Target, a bacterial DUF4258 domain-containing protein: MIQRNITPQEVDIIVTDPDGAIKQSQDKFIYYKKIKYRGDNLLAAVTVQKKRAVLEVITVMINFEVKK

Starting binder, a nanobody: EVQLVESGGGLVQPGGSLRLSCTASGMISSILNMGWYRQAPGNQRELAATITSRGNLIYADSVKGRFTISRDKNTVYLQMNSLKPEDTAVYYCHLLQRVEYLTYEHYWGQGTQVTVSS

Here is the predicted structure of the unmutated complex.
């Protein structure tokens, strides 16, 4: 059974231990991870660097596809 | 504000060992990751080792089997064995904490030099 709800703990997992990252712009990054107990493909957290050291998650997606 | 203080760097011969330590102080709330990044001249800063709040140990492929990370509360240790010249770098202590819902903050130490040379 595939779960669609994404918990705060799952967002922490993506941010702390991503499988990969994509730089979208100078301050915007997508971190993604396959979380095994979920039935989804990749989860992705879209983040923005607000200050030199501050990272804010603005969107989380399921079934994210990595493209070139 | 959080401060990170590193120690343990130095000069060592190939095959030697060093033990780094880093202590966090200040406004500590919810530590998620604590560990070490390194940067050699002309290169980007890269992860060497980190430990997550869930206890997962994450190592760069280049150091697996040679480096061991551990943590005791607000102090993280990096045991570096079988050191190679390519391990030469400035090692930066790193801390990631959640400061509020969906907002995370990175903290960095000033760095400690590790030089592996004959």
């Amino acid at each position: 059974m595939i779960q669609r709800n994404i918990t705060p703990q799952e967002v922490d997992i993506i941010v702390t231990d991503p499988d990969g990252a994509i730089k979208q712009s100078q301050d915007k990054f997508i971190y993604y991870k396959k979380i095994k107990y979920r039935g989804d493909n990749l989860l992705a957290a879209v983040t923005v660097q607000k200050k030199r050291a501050v990272l804010e998650v603005i969107t989380v997606m399921i079934n994210f596809e990595v493209k070139k | 504000e959080v401060q990170l203080v590193e120690s343990g760097g130095g000069l060592v011969q190939p095959g030697g060992s060093l033990r780094l330590s880093c202590t966090a102080s200040g406004m500590i709330s919810s530590i998620l990751n604590m560990g070490w990044y390194r940067q050699a001249p002309g290169n980007q800063r890269e992860l060497a080792a980190t430990i997550t709040s869930r206890g997962n140990l994450i190592y760069a492929d280049s150091v697996k089997g040679r480096f061991t990370i551990s943590r005791d509360k607000n102090t993280v240790y990096l045991q570096m064995n079988s050191l190679k010249p390519e391990d030469t770098a400035v090692y930066y202590c790193h801390l990631l904490q959640r400061v509020e819902y969906l907002t995370y903050e990175h903290y960095w130490g000033q760095g400690t030099q590790v030089t592996v040379s004959s």

The site combines a helical stretch of the target, from Pro8 to Thr16, with a strand running from Val54 to Val57. The nanobody, numbered sequentially along its chain, reaches both with CDR3: Leu102, Tyr104 and His106 make backbone hydrogen bonds to the strand and neighboring Ala53, while Arg98 and Tyr104 engage the target's Asp12. CDR1 and CDR2 add contacts toward the end of the helix.

All structures and binding outcomes here are computer predictions, not measurements. Replacements are made in the binder, and each mutant is compared with the baseline, the best design so far.

## Mutant 1: Y104R

Is Y104R predicted to bind worse than the baseline?

Result: Yes, far worse. The binder's Tyr104 hydrogen-bonds to the target's Asp12, packs against Asp12, Val15 and Val57, and pairs its backbone with Leu55. With arginine, the model finds no reliable pose. A positive charge might seem suited to Asp12, but a flexible, charged chain is probably a poor substitute for a ring among valines.

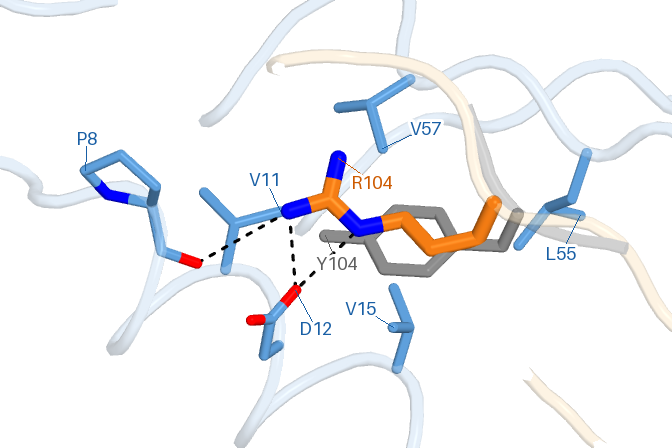
Y104R, with the old side chain in gray, the new one in orange, and target residues including Asp12, Val15 and Val57 in blue. Throughout, dashed lines are the polar contacts of just the one model drawn; the text goes by what most predictions agree on, which may be fewer bonds.

## Mutant 2: L102M

Does L102M gain or lose predicted affinity?

Result: Neither; it is about the same. Like leucine, methionine at this CDR3 position rests against the target's Val11 and Val57 and keeps the backbone hydrogen bond to Val57. Either hydrophobic chain appears to serve, and Leu102 stays.

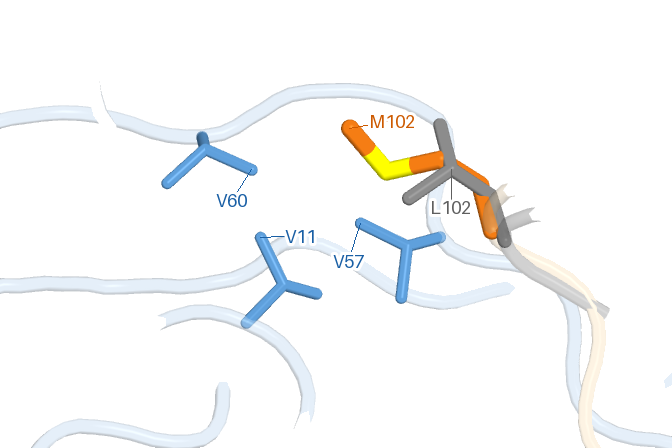
L102M beside the target's Val11, Val57 and Val60.

## Mutant 3: Y104G

Is Y104G likely to hurt the modelled interaction?

Result: Yes, it likely does. Glycine has no side chain to reach the target's Asp12 or cover Val15 and Val57, and it may loosen the loop too. The mutant has no dependable placement on the target.

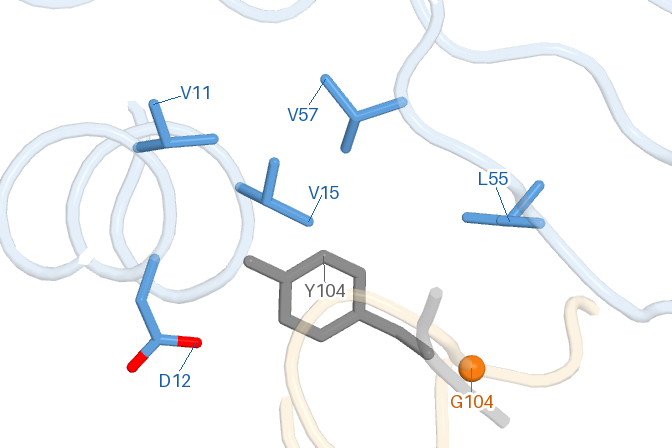
Y104G with the target's Asp12, Val15, Leu55 and Val57.

## Mutant 4: Y101D

Is Y101D a weaker predicted binder than the baseline?

Result: No, it is better. Aspartate leans on the target's Pro8, as tyrosine did. Elsewhere in CDR3, Arg98 adds packing against Asp12, while Glu105 loses touch with Ala53 and Val54. These shifts do not clearly explain the gain. Y101D joins the baseline.

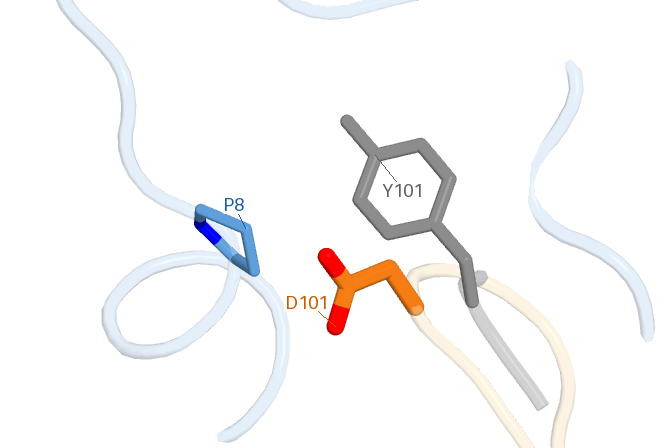
Y101D next to the target's Pro8.

## Mutant 5: L32P, R98N, L102Q and Y104R

Do L32P, R98N, L102Q and Y104R together raise or lower predicted affinity?

Result: They lower it sharply, and no convincing pose emerges. In the baseline, CDR1's Leu32 lies against the target's Asp12 and Thr16, Arg98 makes a salt bridge to Asp12, and Leu102 touches Met1, Val11 and Val57. The mutant removes that positive charge and puts polar groups against hydrophobic surface. Y104R was very damaging alone, so the other replacements cannot be judged separately.

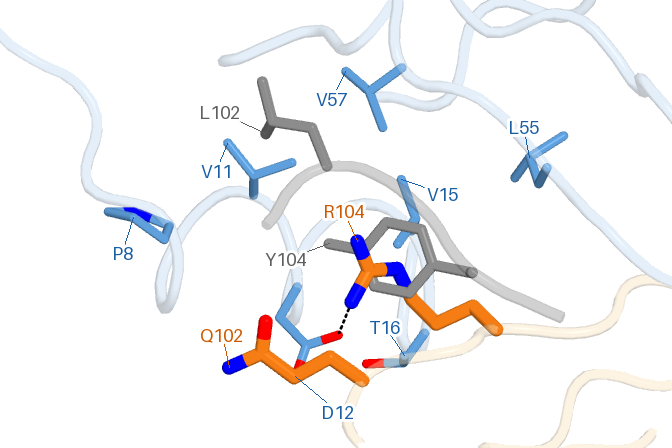
Y104R and L102Q near the target's Val11, Asp12, Val15 and Val57.

## Mutant 6: R54L, R98N, Y104R and H106N

Should we expect R54L, R98N, Y104R and H106N to harm the interaction?

Result: Yes, severely. CDR2's Arg54 had packed against the target's Ile13, and His106 had bonded to Ala53 through its backbone. Both of Asp12's polar partners, Arg98 and Tyr104, are replaced as well, and the model cannot settle on a pose. Again, Y104R alone could account for the loss.

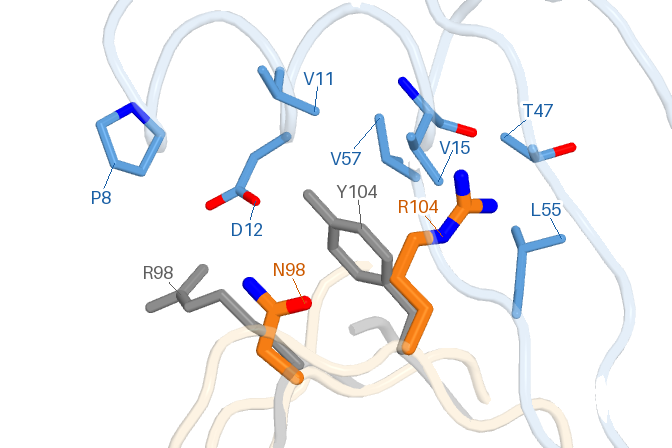
Y104R and R98N, laid onto the baseline's pose, with the target's Asp12, Val15, Thr47 and Val57.

## Mutant 7: Y104F

Is Y104F computed to bind less well than the baseline?

Result: Yes, it is worse. Phenylalanine keeps the backbone bond to the target's Leu55 and packs against Val11, Val15, Leu55 and Val57, but contact with Asp12 is gone. Since only a hydroxyl has been removed, this suggests that the ring holds the pose while tyrosine's hydrogen bond to Asp12 adds something of its own.

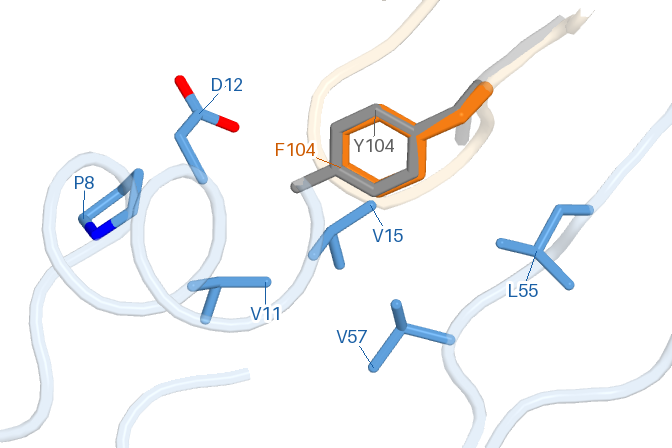
Y104F among the target's Val11, Asp12, Val15, Leu55 and Val57.

## Mutant 8: L102V

Which way does L102V move predicted affinity?

Result: Steeply down. Leucine reaches the target's Met1, Val11 and Val57, whereas the valine mutant yields no trustworthy pose. Methionine was tolerated, so being hydrophobic is apparently not enough. Valine is shorter and branches right beside the backbone, which may spoil the fit where this residue bonds to Val57.

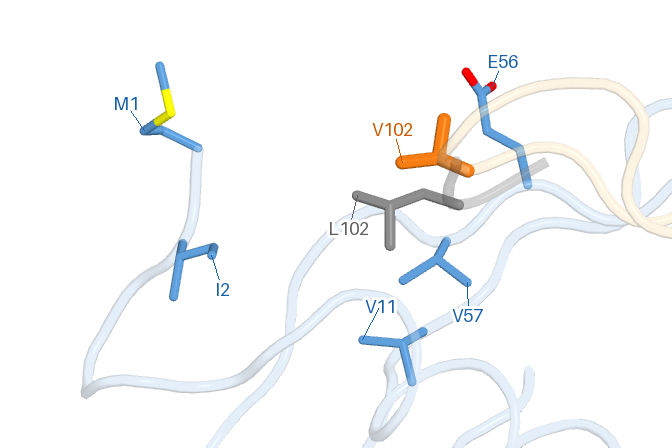
L102V with the target's Met1, Ile2, Val11 and Val57.

## Mutant 9: Y104L

Is Y104L expected to weaken the interaction?

Result: Yes, greatly. The model can no longer place the binder with confidence. Leucine is hydrophobic, but it has neither a flat ring to lay against the target's Val15 and Val57 nor a hydroxyl for Asp12, and both probably matter.

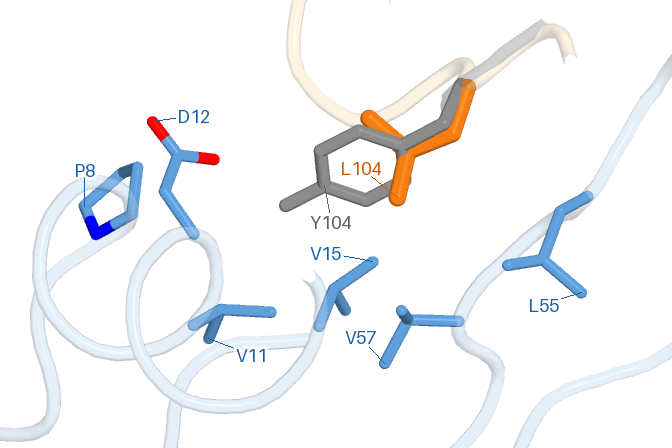
Y104L, laid onto the baseline's pose, near the target's Asp12, Val15 and Val57.

## Mutant 10: H106R

Does H106R fall below the baseline in predicted binding?

Result: No, it does better. Arginine keeps histidine's backbone hydrogen bond to the target's Ala53 and makes no new steady contact. Elsewhere, the binder's Thr52 picks up Thr16, Tyr104 picks up Val11, and Leu96 moves from Thr16 to Val15, while Arg98 loses its packing against Asp12. The benefit may come from this reseating along the helix. H106R is carried forward.

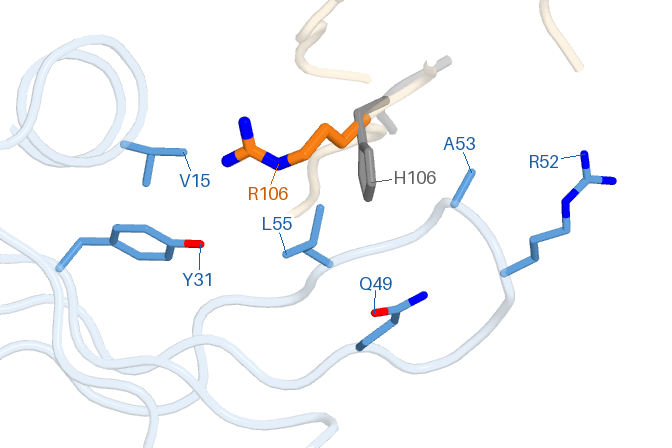
H106R with the target's Tyr31, Gln49, Arg52, Ala53 and Leu55.

## Mutant 11: E105M

Does E105M add to or subtract from computed affinity?

Result: It subtracts. Methionine touches the target's Val54, just as glutamate does in the baseline, but the binder's Thr52 loses Thr16 and Tyr104 loses Val11. A more hydrophobic residue here brings no new contact and may shift the binder slightly off the helix.

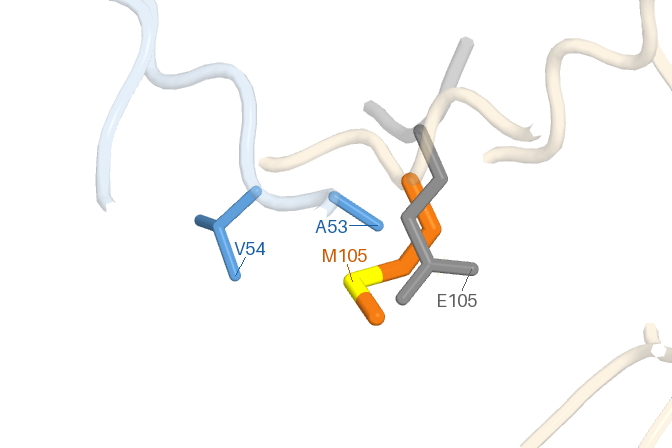
E105M beside the target's Ala53 and Val54.

## Mutant 12: N33S, V99I, D101Y and T103F

Are N33S, V99I, D101Y and T103F likely to hurt binding in the model?

Result: No, together they should help. In CDR3, Phe103 packs against the target's Glu56, where threonine only grazed the strand. Tyr101 returns, still on Pro8, and Ile99, like valine, makes no lasting contact. In CDR1, Ser33 gives up asparagine's hydrogen bond to the Thr16 backbone and only brushes that residue.

Elsewhere, the binder's framework Glu1 gains a salt bridge to the target's Arg52, and Leu96 regains Thr16, while Leu32 loses Thr16 and Leu102 loses Val11. Fuller packing on the strand may contribute, but no single replacement can take the credit. All four enter the baseline.

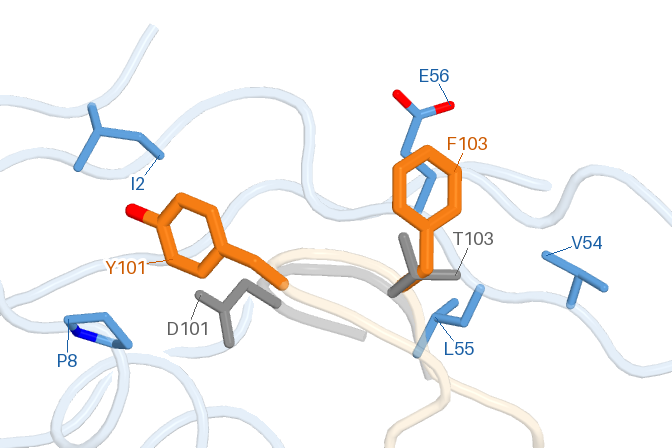
T103F and D101Y with the target's Pro8, Val54, Leu55 and Glu56.

## Mutant 13: F103L

Is F103L predicted to be a poorer binder than the baseline?

Result: No, they are comparable. Leucine keeps the contact with the target's Glu56 and adds Val54, and the binder's Leu102 recovers Val11. An aromatic ring seems unnecessary here, but the extra contacts bring no clear gain, so Phe103 remains.

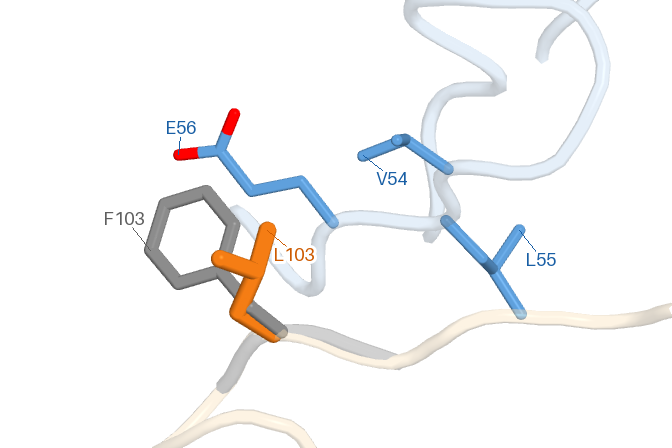
F103L along the target's Val54, Leu55 and Glu56.

## Mutant 14: L102G

Does predicted affinity rise or fall with L102G?

Result: It falls. The backbone bond to the target's Val57 survives, but leucine's packing against Ile2 and Val57 disappears, and the binder's Glu105 loses Ala53. Glycine keeps a pose where valine, in an earlier baseline, did not, hinting that valine's trouble involves shape as well as reach.

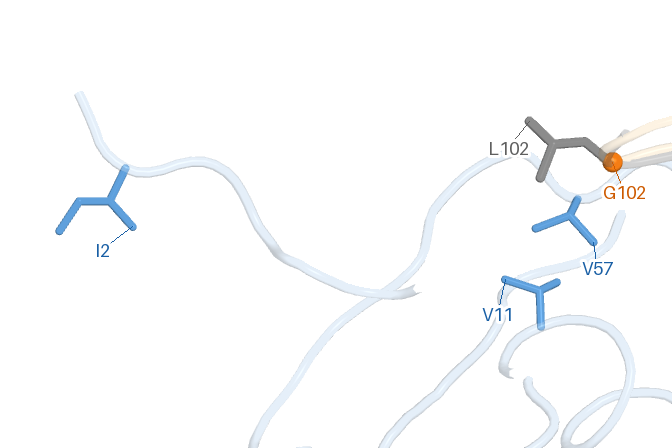
L102G near the target's Ile2, Val11 and Val57.

## Mutant 15: L96Y

Is L96Y expected to harm the interaction?

Result: Yes, it probably does. Leucine, at the base of CDR3, touches both Val15 and Thr16 of the target, while tyrosine keeps only Thr16. The salt bridge from the binder's Glu1 to Arg52 also goes. The larger ring may fit poorly against the end of the helix.

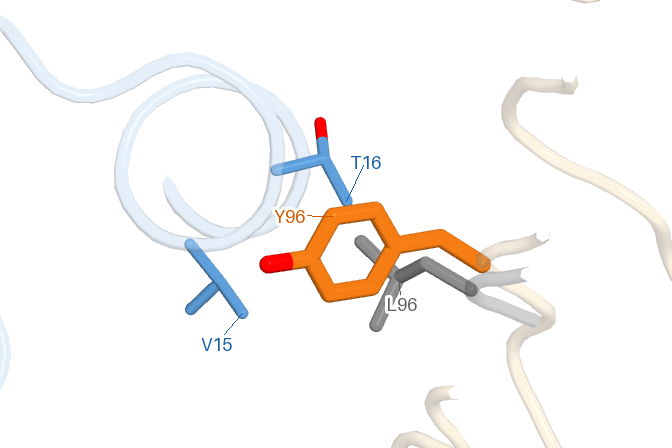
L96Y beside the target's Val15 and Thr16.

## Mutant 16: Y104L

In the current baseline, is Y104L predicted to bind worse?

Result: Yes, much worse. This time a pose remains, with leucine bonding to the target's Leu55 backbone and touching Val57, but tyrosine's contacts with Val11, Asp12 and Val15 vanish. The binder's Ser33 gains packing on Thr16, while Leu96 loses Thr16, Leu102 loses its packing on Val57, and Glu1 loses its salt bridge. The accumulated changes apparently cannot make up for the tyrosine.

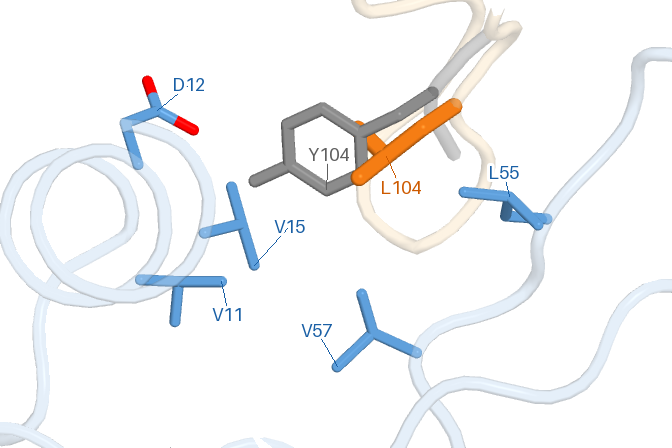
Y104L with the target's Val11, Asp12, Val15, Leu55 and Val57.

## What this target wants

The best design is mutant 12: EVQLVESGGGLVQPGGSLRLSCTASGMISSILSMGWYRQAPGNQRELAATITSRGNLIYADSVKGRFTISRDKNTVYLQMNSLKPEDTAVYYCHLLQRIEYLFYERYWGQGTQVTVSS

It differs from the start by N33S, V99I, T103F and H106R. Its predicted binding is far better, though confidence in the modelled interface is only moderate.

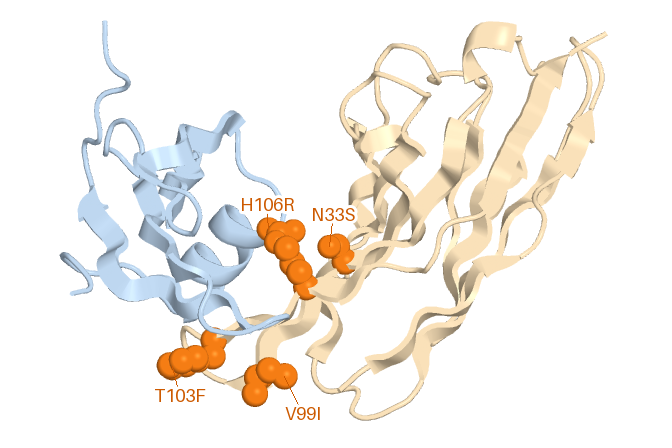
The final complex, with the target in pale blue, the binder in pale orange, and side chains that differ from the start as orange spheres.

The predictions favor a CDR3 that pairs its backbone with the target's Val57, Leu55 and Ala53 through binder positions 102, 104 and 106. Above all, they favor tyrosine at 104, with its ring against Val11, Val15 and Val57 and its hydroxyl bonded to Asp12. Position 102 suits a long hydrophobic side chain, leucine or methionine. Arg98 supplies a salt bridge to Asp12, though it is never tested alone.

Around this core, the model prefers leucine to tyrosine at 96 and arginine to histidine at 106. Position 103 accepts phenylalanine or leucine against Glu56, and both tyrosine and aspartate at 101 appear in improved designs. The changes to avoid, on these predictions, are valine or glycine at 102, methionine in place of Glu105, and any replacement at 104 that gives up tyrosine's ring or hydroxyl.